# Designing a nanobody against a group 1 truncated hemoglobin

The target is a group 1 truncated hemoglobin from unclassified Alphaproteobacteria.

Target sequence: MPNQGQTLFERIGGEFTINAVVDEFYDRVLNDDRINYFFDNISMDMQIRKLKVFLKLAFEEQKTYPSFEMRKAHAPLVERGLNDTHIDILLEHMTQTLKIHKVPLDVIEETINKIEKYRDDVLNR

Starting nanobody, numbered sequentially: QVQLQESGGGLVQPGGSLRLSCAASGSISRLFPMGWYRQAPGKQREQVATISSYGITRYADSVKGRFTISRDNAKNTVYLQMNSLKPEDTAVYYCNAKVTDRNGILINSWGQGTQVTVSS

Predicted complex (target, then binder):
């Protein structure tokens, strides 16, 4: 069994912190005119739930999100111009959200690095 | 159904001031950024100023130092204080907001516009 006290999930503060972080992340993103148009006309309740599931999975040490599912989900956004600049904006919002929730810097860096590994899948390249 | 209603436009001499208001109403769960855009005859609509729900503001270079955006979250209202007005500020000014409705759907909502005319 993985050591729960040593996993990224535990070190970030568990499910309570992940839920709060995701809620605030989307509050920040939807306030950012540079990227919020990607979310027009979709259910934000569903997007919040999807990100909570993704982060909980990504913080499990031996689990990964399938590449083809990630590509399929984001391919329409890539056709609408989703690019590296937008990913950088999203990662900065995640970084700032984690700081606001008092997550230690080393845990933040590890979290961002795990999310960063999906960049090419998100951009379908 | 989300509605944005602008007010406060009008005719003013160069160097004068106007204060625009925009109130959001309807089936609103959350408001995110609100802002002001403008469109002069024969030109594309351009961003003038935006303000996040946390009070973070952004301004077009052409209005920095002259215009001030503010909001009252309790009233779902955004304001644009326009000072030192110039003839090139003449335009229809539109309110914009990003809103989640009662079903959680993100809506990009626009007002009908209010005319600002700065006489030359």
């Amino acid at each position: 069994m993985p050591n729960q006290g040593q996993t990224l999930f535990e070190r970030i503060g568990g499910e309570f912190t992940i839920n709060a972080v995701v809620d605030e992340f989307y509050d920040r993103v939807l306030n950012d005119d540079r990227i919020n148009y990607f979310f027009d006309n979709i259910s934000m309740d569903m997007q919040i739930r999807k990100l909570k599931v993704f982060l909980k999975l990504a913080f499990e040490e031996q689990k990964t999100y399938p590449s083809f599912e990630m590509r399929k989900a984001h391919a329409p956004l890539v056709e609408r111009g989703l690019n590296d600049t937008h990913i950088d904006i999203l990662l900065e919002h995640m970084t700032q959200t984690l700081k606001i929730h008092k997550v230690p810097l080393d845990v933040i860096e590890e979290t961002i690095n795990k999310i960063e590994k999906y960049r090419d899948d998100v951009l379908n390249r | 159904q989300v509605q944005l209603q602008e007010s406060g436009g009008g005719l003013v001499q160069p160097g004068g001031s106007l204060r625009l208001s925009c109130a959001a109403s309807g089936s609103i769960s959350r408001l995110f950024p609100m802002g002001w855009y403008r469109q002069a005859p024969g030109k594309q609509r351009e961003q003038v100023a935006t303000i996040s729900s946390y009070g973070i503001t952004r301004y077009a270079d052409s209005v920095k130092g002259r215009f001030t955006i503010s909001r009252d979250n309790a009233k779902n209202t955004v304001y644009l204080q326009m000072n030192s007005l110039k003839p090139e500020d003449t335009a229809v000014y539109y309110c914009n907001a990003k809103v989640t409705d009662r079903n959680g759907i993100l809506i990009n909502s626009w007002g009908q516009g209010t005319q600002v005319t700065v006489s030359s």

All structures and binding outcomes here are computed predictions, not measurements.

## Variant 1

The binder's CDR3 takes K to A at position 98 and L to W at position 106. K98 forms a salt bridge with target D40, and L106 rests against target L30, F39 and M44. Does predicted binding retain, exceed or fall short of the starting level?

Prediction: It falls far short, with no reliable pose. Alanine cannot pair with D40, and tryptophan may be too bulky for the hydrophobic patch.

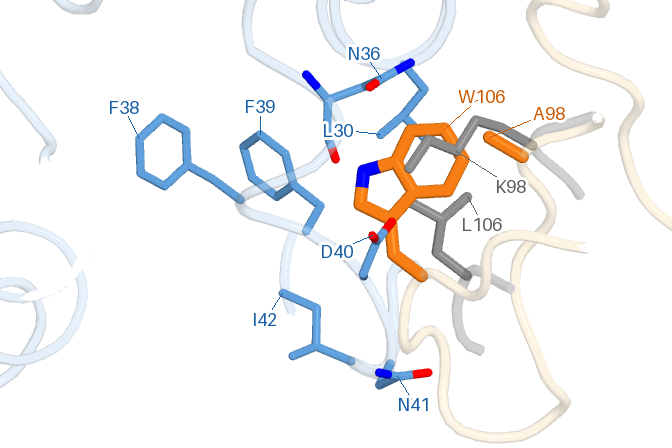
Replacements at 98 and 106 near target L30, F39 and D40, with old side chains gray, new ones orange and target residues blue. These views use one predicted model apiece and draw its polar contacts as dashes; a bond that most other predictions lack is treated as absent in the text.

## Variant 2

Suppose the binder takes T to N at position 50, S to G at position 52 and L to Q at position 106. In CDR2, T50 grazes target D33 and S52 touches target N31; L106 covers the hydrophobic patch. What happens to predicted binding?

Prediction: It weakens sharply, and no dependable pose emerges. Polar glutamine probably suits the patch poorly, though the CDR2 replacements may contribute.

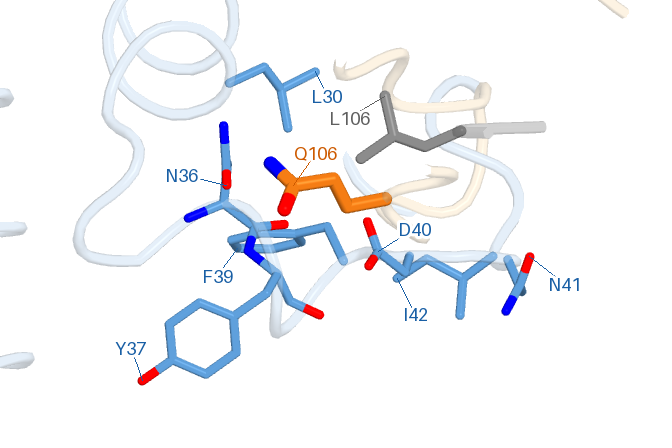
L to Q at position 106, near target L30 and F39.

## Variant 3

The replacements are R to L at position 30, P to A at position 33 and S to G at position 52. In CDR1, R30 pairs with target D27, while P33, like S52, touches target N31. Does predicted binding suffer?

Prediction: Yes, it plainly suffers. A33 still touches N31, but L30 and G52 only brush the target. Binder S53 loses its hydrogen bonds to N31, and new bonds from binder Y37 and T50 apparently cannot compensate.

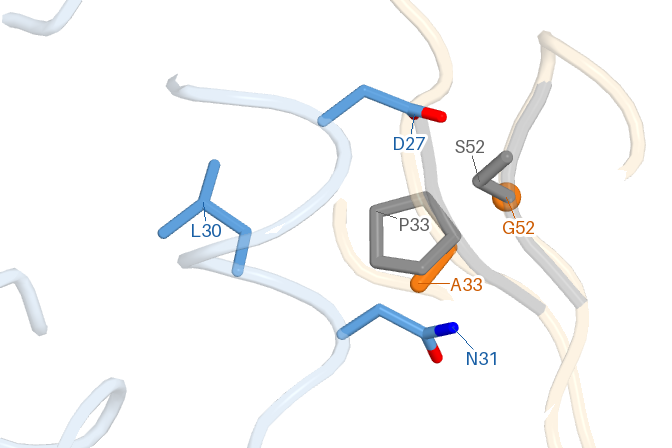
Replacements at 33 and 52, near target D27, L30 and N31.

## Variant 4

This variant has S to R at position 53, K to N at position 98 and L to M at position 106. S53 hydrogen-bonds to target N31, K98 pairs with target D40, and L106 meets the hydrophobic patch. Should we expect a gain in binding?

Prediction: No, it loses heavily, and its placement is uncertain. Arginine may crowd the serine's site, while asparagine gives up the charge pairing.

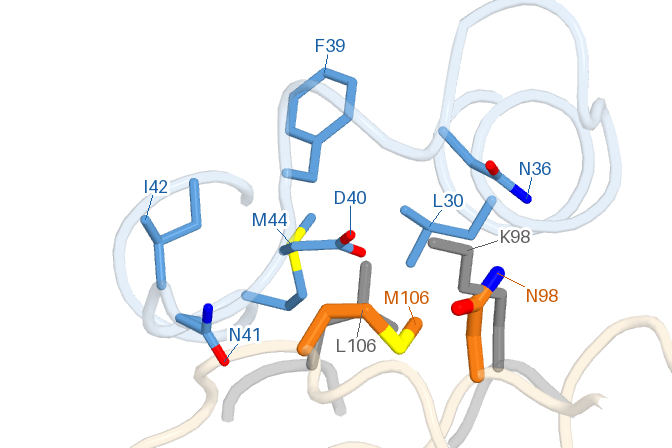
Replacements at 98 and 106, near target L30, F39, D40 and M44.

## Variant 5

Consider P to G at position 33, G to L at position 104 and I to M at position 105. P33 touches target N31, G104 shares a backbone hydrogen bond with target M44, and I105 lies along target N41, I42 and S43. Is predicted binding up, down or flat?

Prediction: Far down, without a credible pose. Removing proline and moving glycine between loops could alter both backbones.

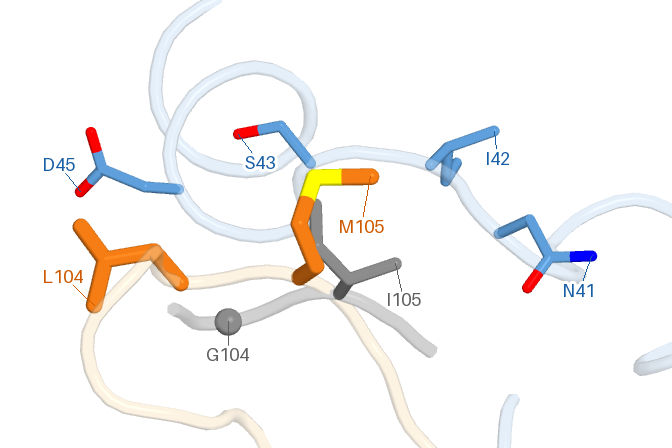
Replacements at 104 and 105, near target N41, I42 and S43.

## Variant 6

The binder takes S to N at position 53 and I to Y at position 105. S53 bonds to target N31, and I105 lines the target's N41–S43 loop. Does predicted binding retain, exceed or fall short of the best design so far?

Prediction: It roughly retains it, and the starting design stays. Y105 covers the same loop, and N53 makes a backbone hydrogen bond to target D27. Binder R30 and K98 lose their salt bridges, perhaps offset by new contacts, including binder Y37 with target D33.

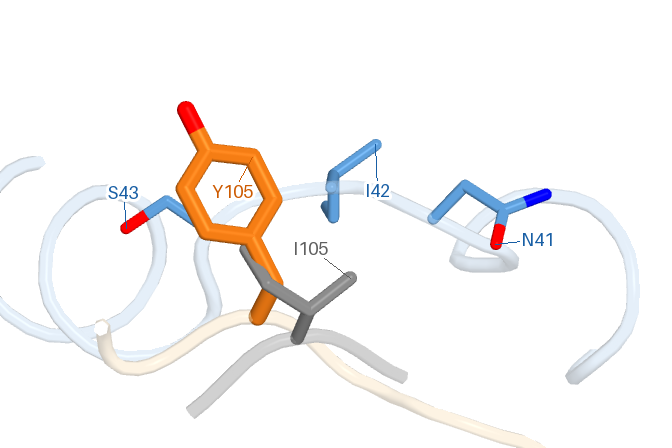
I to Y at position 105, beside target N41, I42 and S43.

## Variant 7

Suppose we introduce F to H at position 32, S to Y at position 53 and T to L at position 100. F32 lies against target D27, L30 and N31, S53 bonds to N31, and T100 touches target M44. How does predicted binding respond?

Prediction: It weakens greatly, leaving no trustworthy pose. Histidine is more polar than phenylalanine, and tyrosine may not fit at 53.

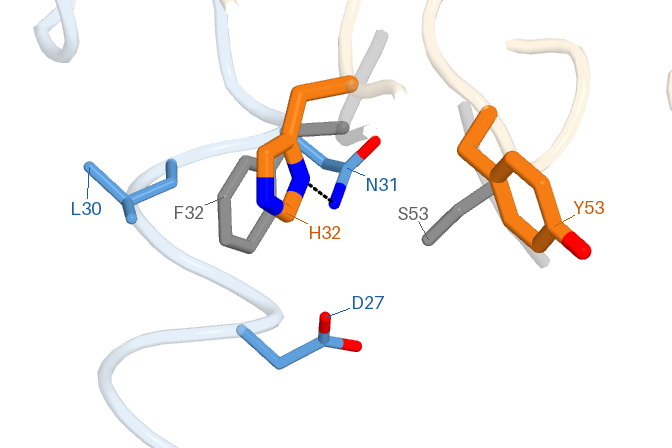
Replacements at 32 and 53, near target D27, L30 and N31.

## Variant 8

Take R to P at position 30 and L to N at position 106. R30 pairs with target D27. L106 covers the hydrophobic patch and makes backbone hydrogen bonds with target N41 and I42. Does predicted binding suffer?

Prediction: Yes, severely. P30 makes no lasting contact. N106 keeps the backbone bonds and adds one to the backbone of target F39, but no longer nestles against target L30 or F39. Hydrogen bonding seems a poor substitute for hydrophobic contact here, though the lost salt bridge may also matter.

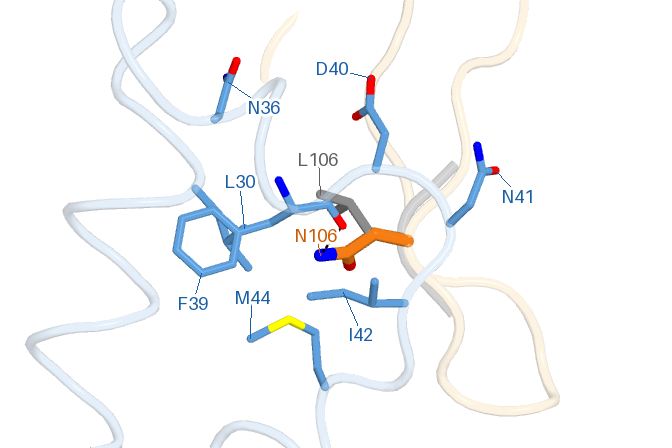
L to N at position 106, among target L30, F39, N41, I42 and M44.

## Variant 9

The replacements are F to L at position 32 and I to L at position 105. F32 meets target D27, L30 and N31, and I105 follows the target's N41–S43 loop. Is this a predicted gain-of-binding variant?

Prediction: No, it loses badly and finds no convincing pose. Both positions stay hydrophobic, so shape, perhaps the aromatic ring at 32, seems to matter.

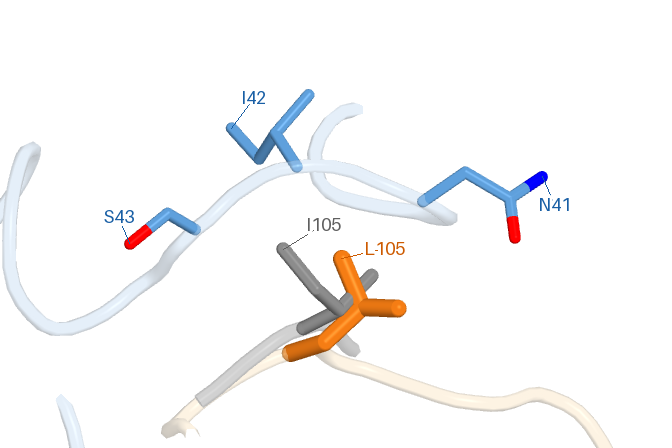
I to L at position 105, beside target N41, I42 and S43.

## Variant 10

Consider P to L at position 33 and S to L at position 53. Both original residues contact target N31, the serine through hydrogen bonds. Is predicted binding up, down or flat?

Prediction: Far down. The pose shifts: L33 still touches N31, but L53 has no stable contact and binder R30 loses its salt bridge. Binder F32 now meets target M44 and I48. The larger side chains probably push the loops out of place.

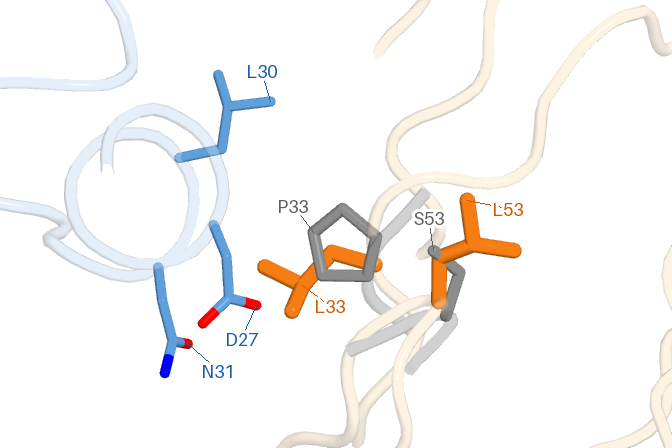
Replacements at 33 and 53, near target D27, L30 and N31.

## Variant 11

This variant has P to G at position 33, S to P at position 53 and R to S at position 58. P33 and S53 contact target N31, while R58 sits near the like-charged target R34. Does predicted binding retain, exceed or fall short of the best design so far?

Prediction: It falls far short, with no settled pose. Any relief from repulsion is probably outweighed by backbone changes at 33 and 53.

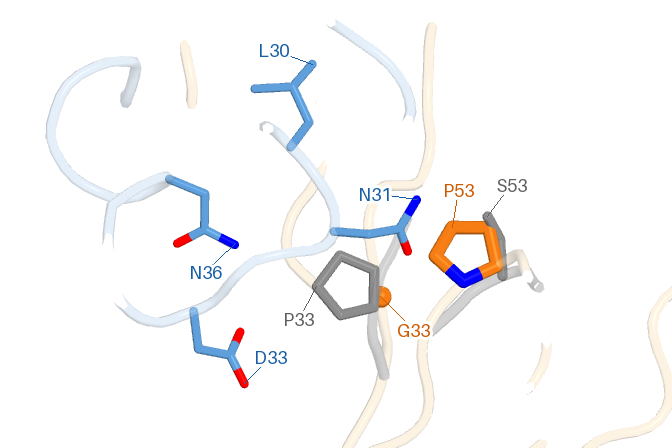
Replacements at 33 and 53, near target L30, N31 and D33.

## Variant 12

Suppose CDR2 takes Y to F at position 54 and I to T at position 56. Y54 touches and hydrogen-bonds to target D27, while I56 has no regular contact. What happens to predicted binding?

Prediction: It plainly improves, and both replacements carry forward. F54 lies along target D23, E24 and D27, bonding to D27 through its backbone, and T56 makes a backbone hydrogen bond to target N31. Binder R30 switches from D27 to D23, and binder Y37 bonds to target D33. CDR2 seems to sit better on the helix, though neither replacement is tested alone.

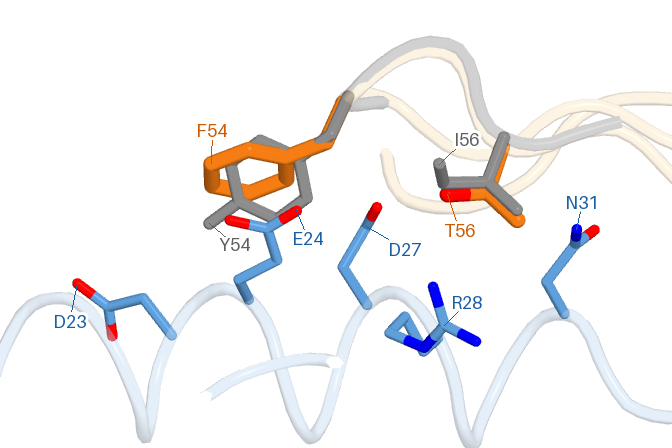
Replacements at 54 and 56, near target D23, E24, D27 and N31.

## Variant 13

The new best design takes T to R at position 50, S to R at position 52 and S to A at position 53. T50 now hydrogen-bonds to target N31, and both serines to target D27. Does predicted binding suffer?

Prediction: Yes, greatly, and the pose becomes unreliable. Despite the acidic surface, two arginines probably crowd a site suited to small hydroxyl groups.

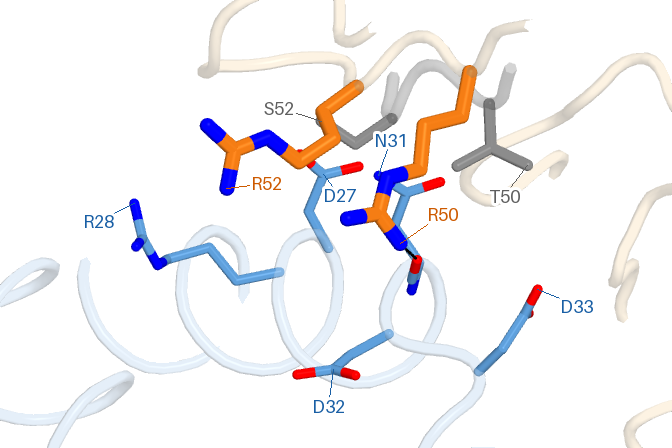
Replacements at 50 and 52, near target D27, R28 and N31.

## Variant 14

The replacements are S to R at position 29, F to Y at position 32 and V to A at position 99. F32 touches target L30; the other two make no consistent contact. Should we expect a gain in binding?

Prediction: Yes, a clear one, and all three carry forward. R29 forms a salt bridge with target D45, Y32 keeps the L30 contact, and A99 stays off the target. Binder K98 also gains a salt bridge with target D40. The charge pairs may help, but individual contributions are unresolved.

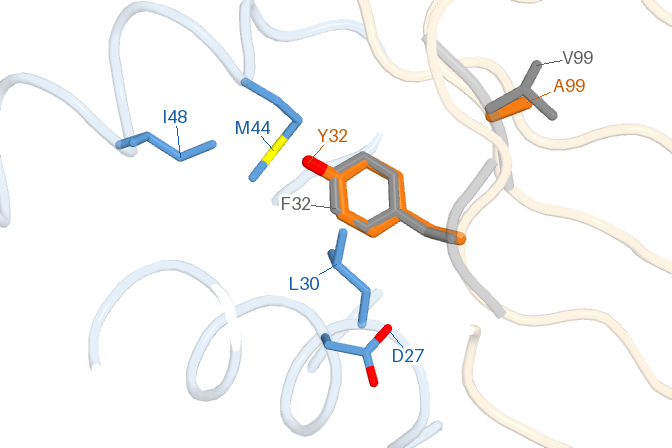
Replacements at 32 and 99, with target D27, L30, M44 and I48.

## Variant 15

Consider T to F at position 50, S to R at position 52 and S to A at position 53. The original hydroxyl-bearing residues bond to target N31 and D27. Against the best design so far, is predicted binding up, down or flat?

Prediction: Far down. F50 touches N31 without bonding, A53 only skims D27, and R52 approaches the positive target R28. Binder F54 and T56 lose their backbone bonds too. Lost hydrogen bonds and repulsion are likely causes.

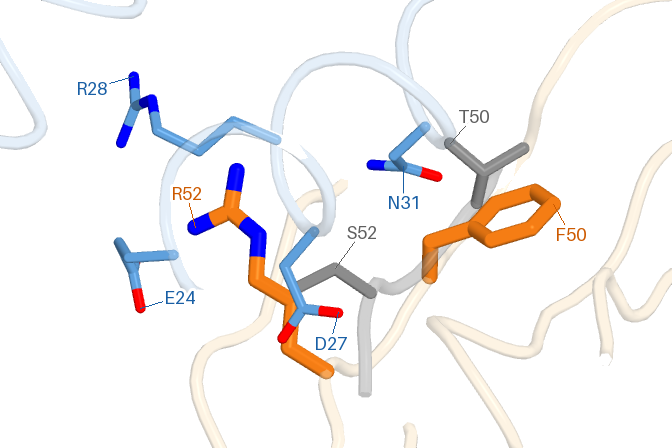
Replacements at 50 and 52, near target D27, R28 and N31.

## Variant 16

The binder takes Y to D at position 32 and N to R at position 108. Y32 rests on target L30, and N108 in CDR3 grazes target D40. Does predicted binding retain, exceed or fall short of the best design so far?

Prediction: It falls far short. R108 gains a salt bridge with D40 and a hydrogen bond to target N36, but D32 loses contact. Giving up the ring, for a negative charge near an acidic surface, probably outweighs those gains.

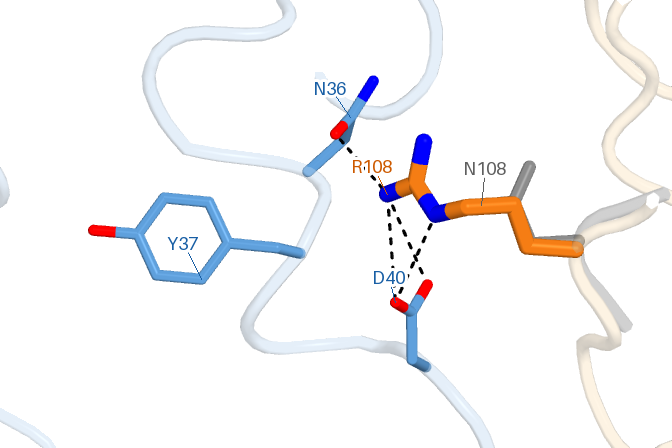
N to R at position 108, near target N36 and D40.

## Variant 17

Suppose we introduce R to N at both positions 29 and 58. R29 pairs with target D45, while R58 pairs with target D32 but sits near target R34. What happens to predicted binding?

Prediction: Little changes, and neither replacement is kept. N29 loses contact, while N58 hydrogen-bonds to the backbone of target N31. Either the salt bridges contribute little, or the new bond and reduced repulsion balance their loss.

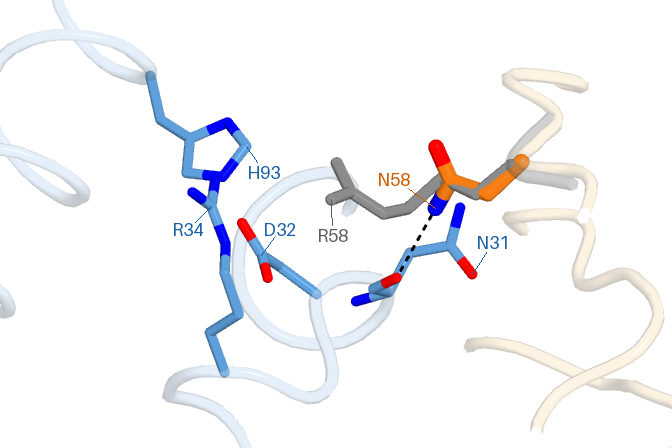
R to N at position 58, near target N31, D32 and R34.

## What this target wants

The best design overall is variant 14, which carries R29, Y32, F54, T56 and A99. It has a confidently modelled interface and is predicted to bind far better than the starting nanobody.

Final sequence: QVQLQESGGGLVQPGGSLRLSCAASGSIRRLYPMGWYRQAPGKQREQVATISSFGTTRYADSVKGRFTISRDNAKNTVYLQMNSLKPEDTAVYYCNAKATDRNGILINSWGQGTQVTVSS

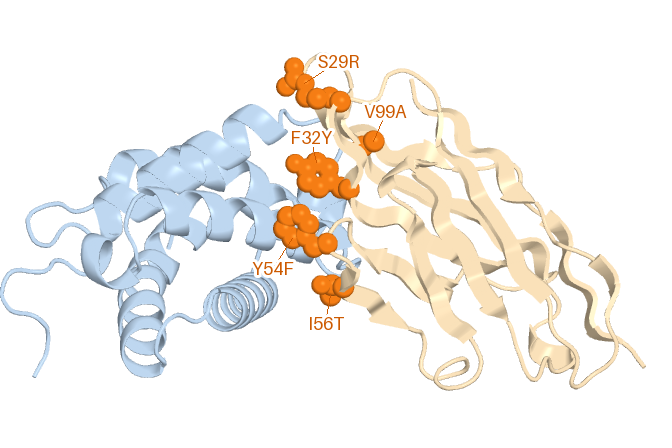
The final complex, with the target pale blue, the binder pale orange and side chains that differ from the start as orange spheres.

The predictions favor two anchors. In CDR3, L106 covers target L30, F39 and M44, while G104 and L106 bond to the target's backbone and isoleucine, or possibly tyrosine, at 105 lines its loop. In CDR2, small polar residues at 50, 52, 53 and 56 hydrogen-bond to target D27 and N31, with F54 along the helix. CDR1 supports them with proline at 33 and an aromatic ring at 32, against target L30. Positive binder residues at 29, 30, 58 and 98 meet target aspartates, although individual salt bridges appear expendable.

The predictions disfavor replacing L106 or P33, losing the F or Y at 32, and putting bulky side chains at 50, 52 or 53, including arginine near target R28. Every variant combines replacements, so these preferences remain inferences.